# Changing an antibody's contacts with a Cupriavidus cupin

A tryptophan on one strand of a cupin from Cupriavidus offered an antibody its broad aromatic ring, with charged residues and loops nearby. The designs described here were antibody Fv fragments, with VH and VL each numbered sequentially along the chain. All structures and binding effects were inferred by computation, and none was observed experimentally.

Target sequence: MMEDVEKLTILRGEDLSWESDGRRGFFEYCDLGMRKATSGRYLVHLIRATASMESPIGGHRHIVDLQVVYMLKGWMKLWHEGHGEVTLKAGDCMYQPGGLTHGALDWSADFECLEVISPGNFSTLESETEAA

Starting design: VH: QVQLQQSDAELVKPGASVKISCKASGYNFTDGFMHWVKQKPEQGLEWIGYILPYDGDTKYNEKFKGKATLTADKSSSTAYMQLNSLTSEDSAVYFCKMGSSRYWGQGTTLTVSS VL: DIVMTQSQKFMSTSLGNRVSVTCKASQNVSIDLAWFQQKPGQSPKTLIYSLTDRASGVPDRFTGSGSGTDFTLTINNVQSEDLAEYFCQQSYGGTVTFGGGTKLEIK

At the start, that tryptophan, W79, lay against VH F33, L52 and Y54. A second target tryptophan, W75, met VL I31, Y49, S50 and D53. Salt bridges joined VL D32 to target K77 and VH R102 to target D106.

## VH D to N at position 55

Scoring D to N at VH position 55 suggested much better binding to the target. The aspartate, in CDR-H2, had sat close to the like charge of target E81. Asparagine kept nearly the same shape, dropped the charge and hydrogen-bonded to E81, so relief of repulsion was a likely source of the gain. This mutant became the running best.

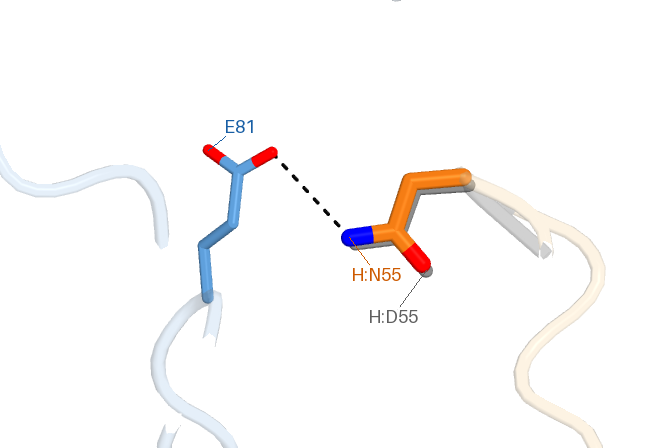
VH D to N at position 55 is shown near target E81, with the old side chain gray, the new one orange and target residues blue. Each close-up shows one of several predicted models, with close polar atoms joined by dashes; the text counts only contacts that most of the models share.

## VH Y to T at position 54

Per the model, binding moved downward from the running best after Y to T at VH position 54. This CDR-H2 tyrosine had rested against target G59, W79, T101 and S127 and hydrogen-bonded to the E128 backbone. Threonine only grazed W79 and S127, apparently too short to cover that surface. Tyrosine stayed.

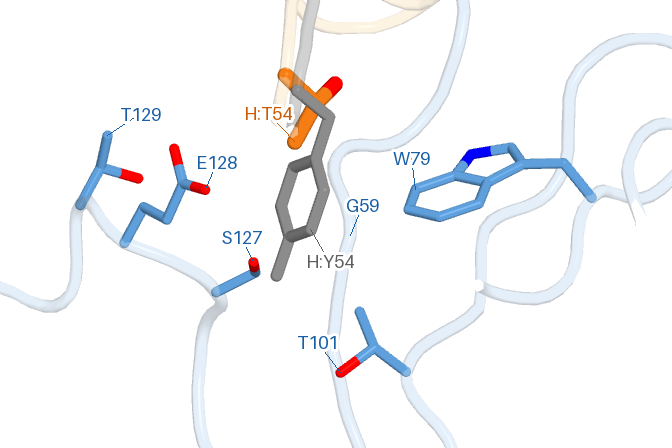
VH Y to T at position 54 is shown with target G59, W79, T101, S127 and E128.

## VL D to N at position 32

When D to N at VL position 32 was modeled, the complex was greatly destabilized. The CDR-L1 aspartate had paired with target K77 and hydrogen-bonded to T87. The mutant could not be placed reliably, but a neutral amide cannot form a salt bridge, which plausibly mattered beside a lysine. The change was dropped.

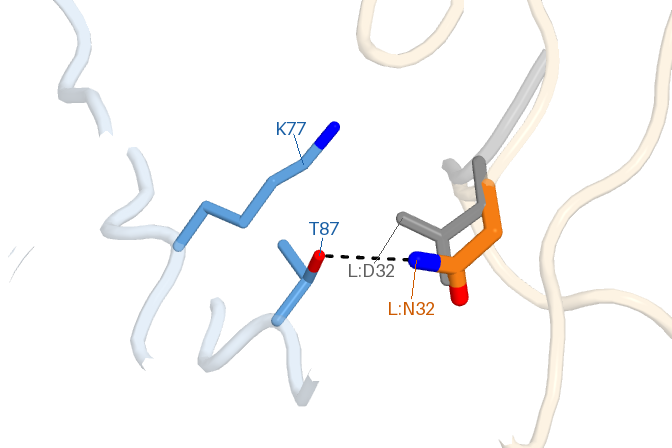
VL D to N at position 32 is shown with target K77 and T87.

## VH Y to S at position 54

By the model's reckoning, the mutant with Y to S at VH position 54 was a weaker binder than the running best. Serine kept only a faint contact with target W79, and VH N55 lost its hydrogen bond to E81. As with threonine, a small hydroxyl side chain seemed a poor substitute for the ring, and it was not kept.

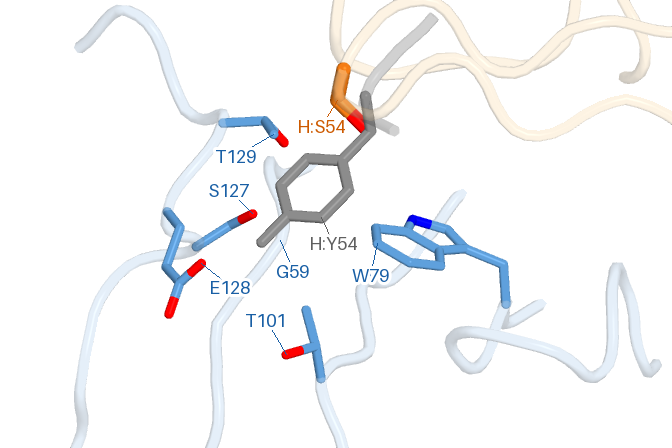
VH Y to S at position 54 is shown with target G59, W79, T101 and S127.

## VL D to E at position 32

Applied to this binder, D to E at VL position 32 was predicted to be highly detrimental. Yet glutamate preserved the salt bridge to target K77 and the hydrogen bond to T87, while also pressing against T87 and bonding to its backbone. These contacts did not explain the loss, though the extra methylene may have fitted awkwardly. Aspartate remained.

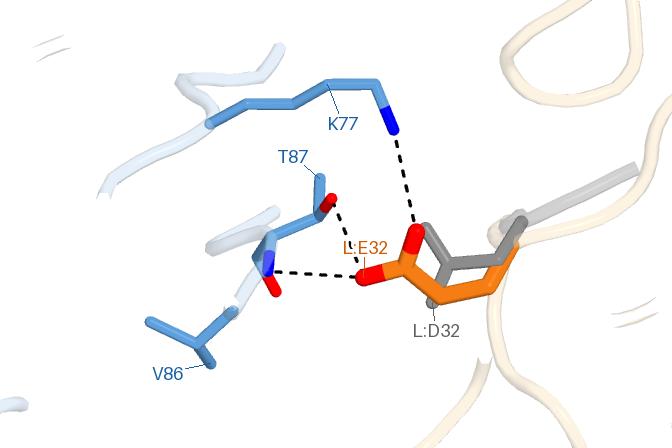
VL D to E at position 32 is shown with target K77, V86 and T87.

## VH Y to R at position 54 and VL I to L at position 31

Scoring Y to R at VH position 54 with I to L at VL position 31 suggested far poorer binding. The first change replaced the ring beside target W79 with a flexible cation. The second moved the branch point of a CDR-L1 side chain that had lain against target W75, T87 and K89. No dependable pose emerged, and neither change could be blamed alone. Both were discarded.

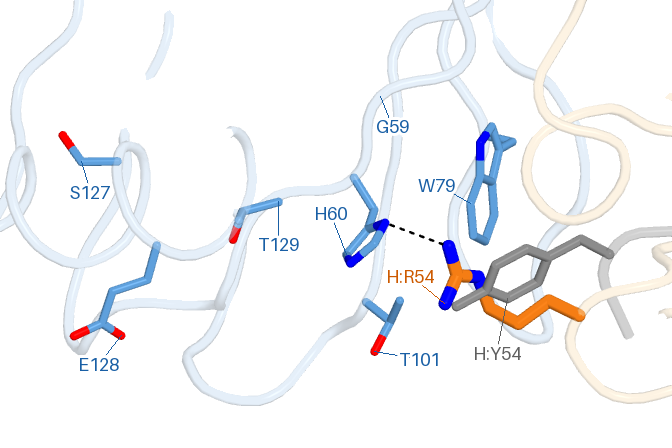
VH Y to R at position 54 is shown with target G59, W79, T101 and S127.

## VH N to R at position 55

Predicted binding fell below the running best after N to R at VH position 55. Arginine replaced the hydrogen bond to target E81 with a salt bridge and close packing, and VH Y54 also met E81. However, VH D31 lost contact with target P56, and Y54 with G59. Accommodating the long side chain may have cost more than the charge pair returned, and asparagine stayed.

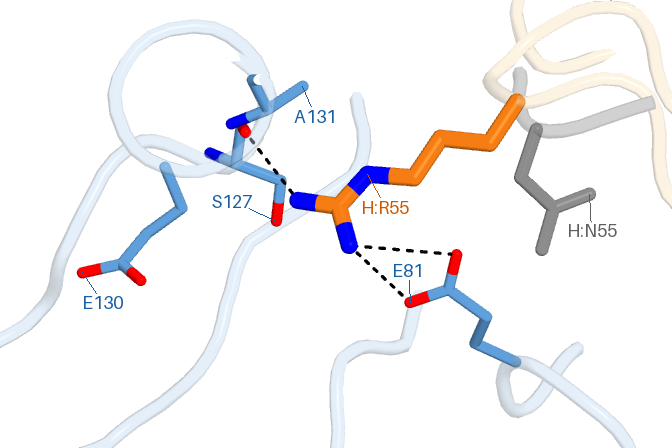
VH N to R at position 55 is shown with target E81, S127 and E130.

## VH F to R at position 33 and D to G at position 57

Modeling F to R at VH position 33 with D to G at VH position 57 severely destabilized the complex. F33, in CDR-H1, had covered target W79, G84, E85 and L105, whereas D57, in CDR-H2, had only brushed G82. Losing the ring's packing was a plausible cause, but the changes were not separated and the mutant's placement was uncertain. Neither was carried forward.

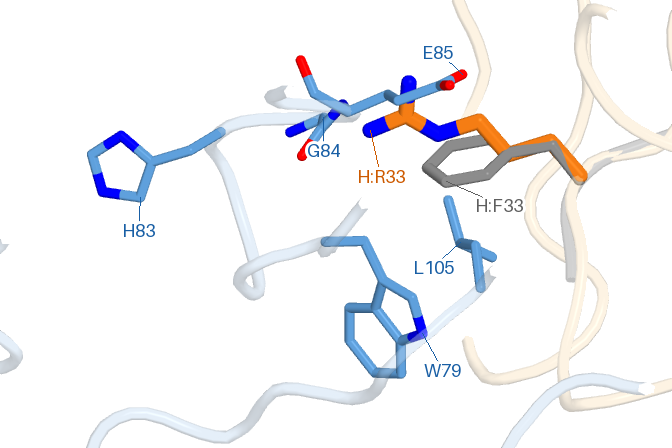
VH F to R at position 33, laid onto the earlier design's pose, is shown with target W79, G84, E85 and L105.

## VL D to Y at position 32 and G to L at position 94

The model judged the mutant with D to Y at VL position 32 and G to L at VL position 94 a much weaker binder. Tyrosine removed the charge that had paired with target K77, while leucine added bulk where a CDR-L3 glycine had skimmed E85. Lost pairing or crowding could have contributed, but there was no trustworthy pose to inspect. The running best stood.

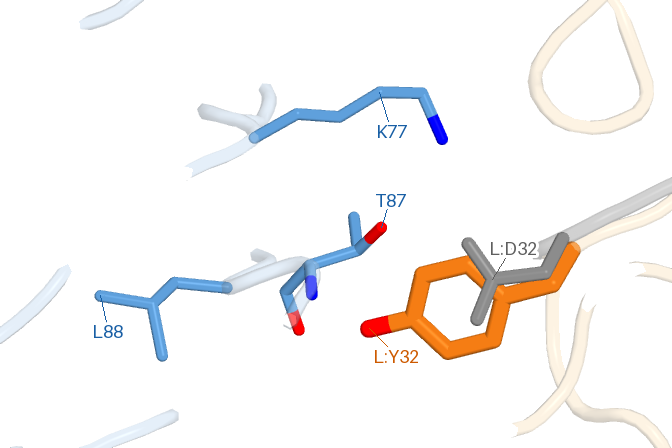
VL D to Y at position 32, laid onto the earlier design's pose, is shown with target K77, T87 and L88.

## VH Y to F at position 54

Y to F at VH position 54 was predicted to be roughly neutral for binding. Phenylalanine retained the packing on target G59, W79, T101 and S127 and reached T129. The hydrogen bond to the E128 backbone disappeared, as did that between VH N55 and target E81. Set beside the threonine and serine mutants, this implied that the ring mattered more than the hydroxyl. Tyrosine was retained.

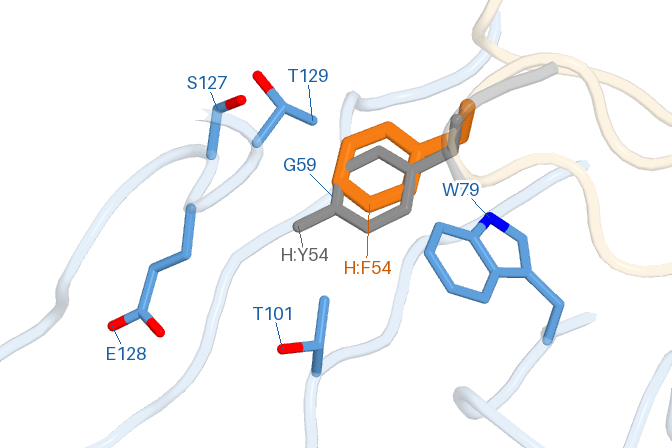
VH Y to F at position 54 is shown with target G59, W79, T101, S127 and T129.

## VH D to N at position 57

Scoring D to N at VH position 57 suggested poorer binding. Both side chains made only glancing contact with target G82. VH N55 lost its hydrogen bond to E81, but the phenylalanine mutant had tolerated that loss, so the contacts gave no clear explanation. The change was set aside.

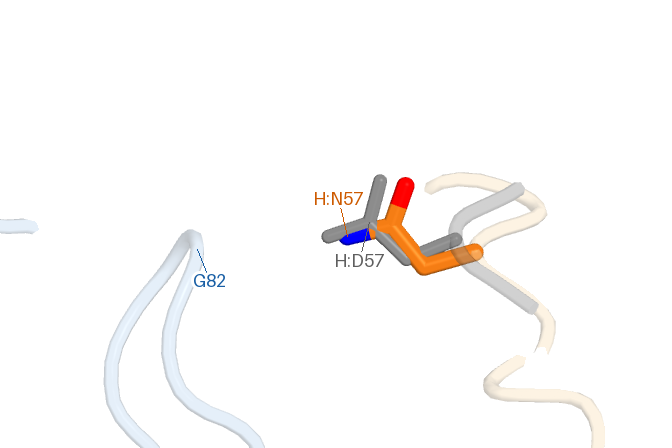
VH D to N at position 57 is shown with target G82.

## VH G to N at position 99 and VL S to D at position 91

Per the model, binding moved upward after G to N at VH position 99 with S to D at VL position 91. Neither original residue had made steady contact with the target. In CDR-L3, D91 formed another salt bridge to target K77, despite lying near the like charge of E85. In CDR-H3, N99 lightly touched E85 and L105. VH H35 gained a hydrogen bond to E85, while N55 lost its bond to E81. The added charge pair was a plausible contributor, though neither change was tested alone. Both entered the new running best.

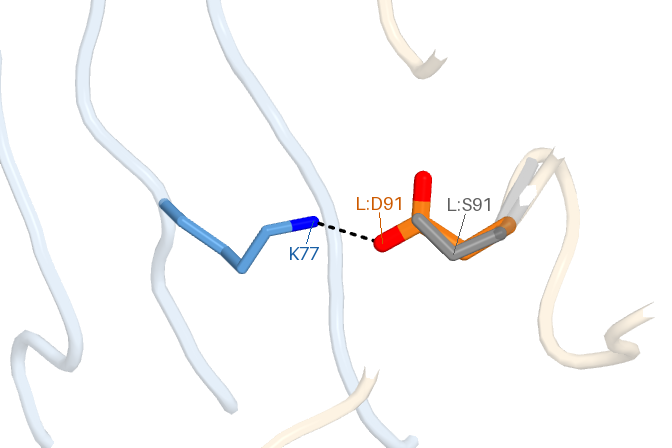
VL S to D at position 91 is shown with target K77.

## VH S to P at position 100 and VL D to S at position 32

When S to P at VH position 100 and D to S at VL position 32 were modeled together, the complex was destabilized. In CDR-H3, proline traded serine's hydrogen bond to target E85 for packing on M53 and D106. VL S32 gave up the K77 salt bridge and scarcely reached T87. VH N55 and N99 gained hydrogen bonds to E81 and E85, respectively, but VH D31 left target G58 and VH M98 left P56. The losses apparently outweighed the gains, and neither change was kept.

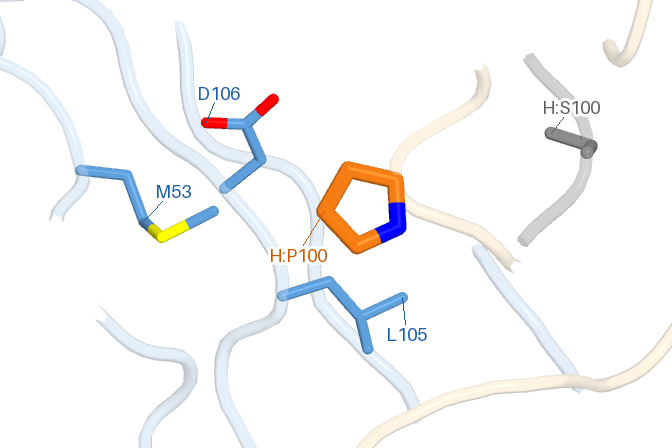
VH S to P at position 100 is shown with target M53, L105 and D106, with the old binder laid onto the new pose.

## VH Y to E at position 50

By the model's reckoning, Y to E at VH position 50 gave a weaker binder than the running best. The CDR-H2 tyrosine had just brushed target G84. Glutamate brought a negative charge near target E85, and VH S100 lost its hydrogen bond to that residue. Repulsion, with no new salt bridge to offset it, was the likely cause. Tyrosine stayed.

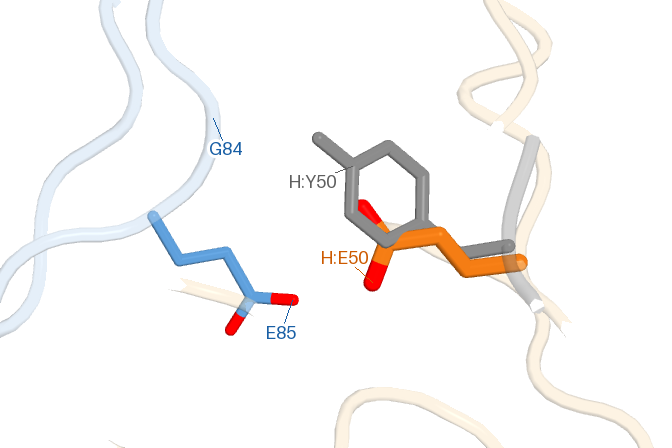
VH Y to E at position 50 is shown with target G84 and E85.

## VH D to F at position 31

Applied to this binder, D to F at VH position 31 was predicted to be about neutral. The CDR-H1 aspartate had contacted target P56 and G58, whereas phenylalanine spread across G58, G59, W79, S127 and T129. VH Y27 met P56, the VH N28 backbone bonded to target S55, and VH N55 regained its bond to E81. Against this, VH Y54 left G59, VH S100 lost its bond to E85, and VL D32 lost its salt bridge to K77. Gains and losses seemed to cancel, and the change was not adopted.

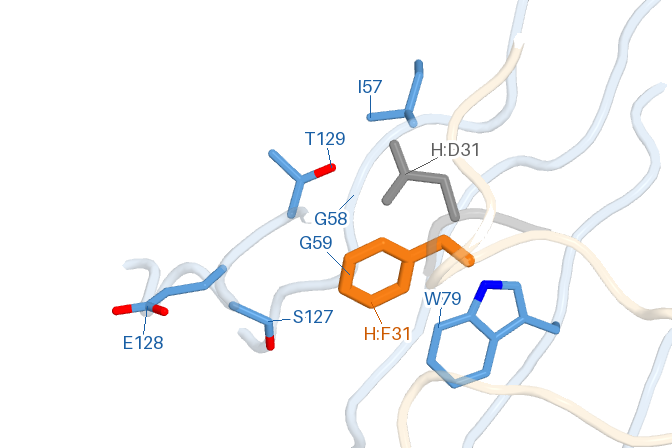
VH D to F at position 31 is shown with target G58, G59, W79, S127 and T129.

## What this target wanted from a binder

The best design overall carried D to N at VH position 55, G to N at VH position 99 and S to D at VL position 91. It was predicted to bind far better than the start, with moderate confidence in the modeled interface.

Final design: VH: QVQLQQSDAELVKPGASVKISCKASGYNFTDGFMHWVKQKPEQGLEWIGYILPYNGDTKYNEKFKGKATLTADKSSSTAYMQLNSLTSEDSAVYFCKMNSSRYWGQGTTLTVSS VL: DIVMTQSQKFMSTSLGNRVSVTCKASQNVSIDLAWFQQKPGQSPKTLIYSLTDRASGVPDRFTGSGSGTDFTLTINNVQSEDLAEYFCQQDYGGTVTFGGGTKLEIK

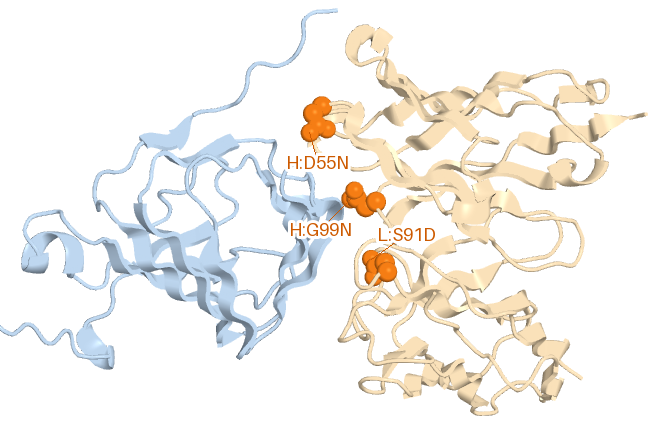
The whole final complex is shown with the target pale blue, the binder pale orange and side chains that differ from the start as orange spheres.

The predictions favored an aromatic ring at VH position 54, either tyrosine or phenylalanine, against target W79. VH F33 and L52 completed that packing, while VL I31, Y49, S50 and D53 surrounded target W75, although none of these was changed alone.

Near target K77, the predictions favored aspartate specifically at VL position 32, joined by VL D91 as introduced together with VH N99. Near target E81, they preferred neutral asparagine at VH position 55 to either aspartate or arginine. VH H35 and S100 supplied hydrogen bonds to target E85, VH R102 paired with D106, and VH D57 bonded to the G82 backbone in the final model.

The changes to avoid, according to the predictions, were small polar residues at VH position 54, a neutral or longer side chain at VL position 32, asparagine at VH position 57, and acids at VH positions 50 and 55, where they faced the target's glutamates.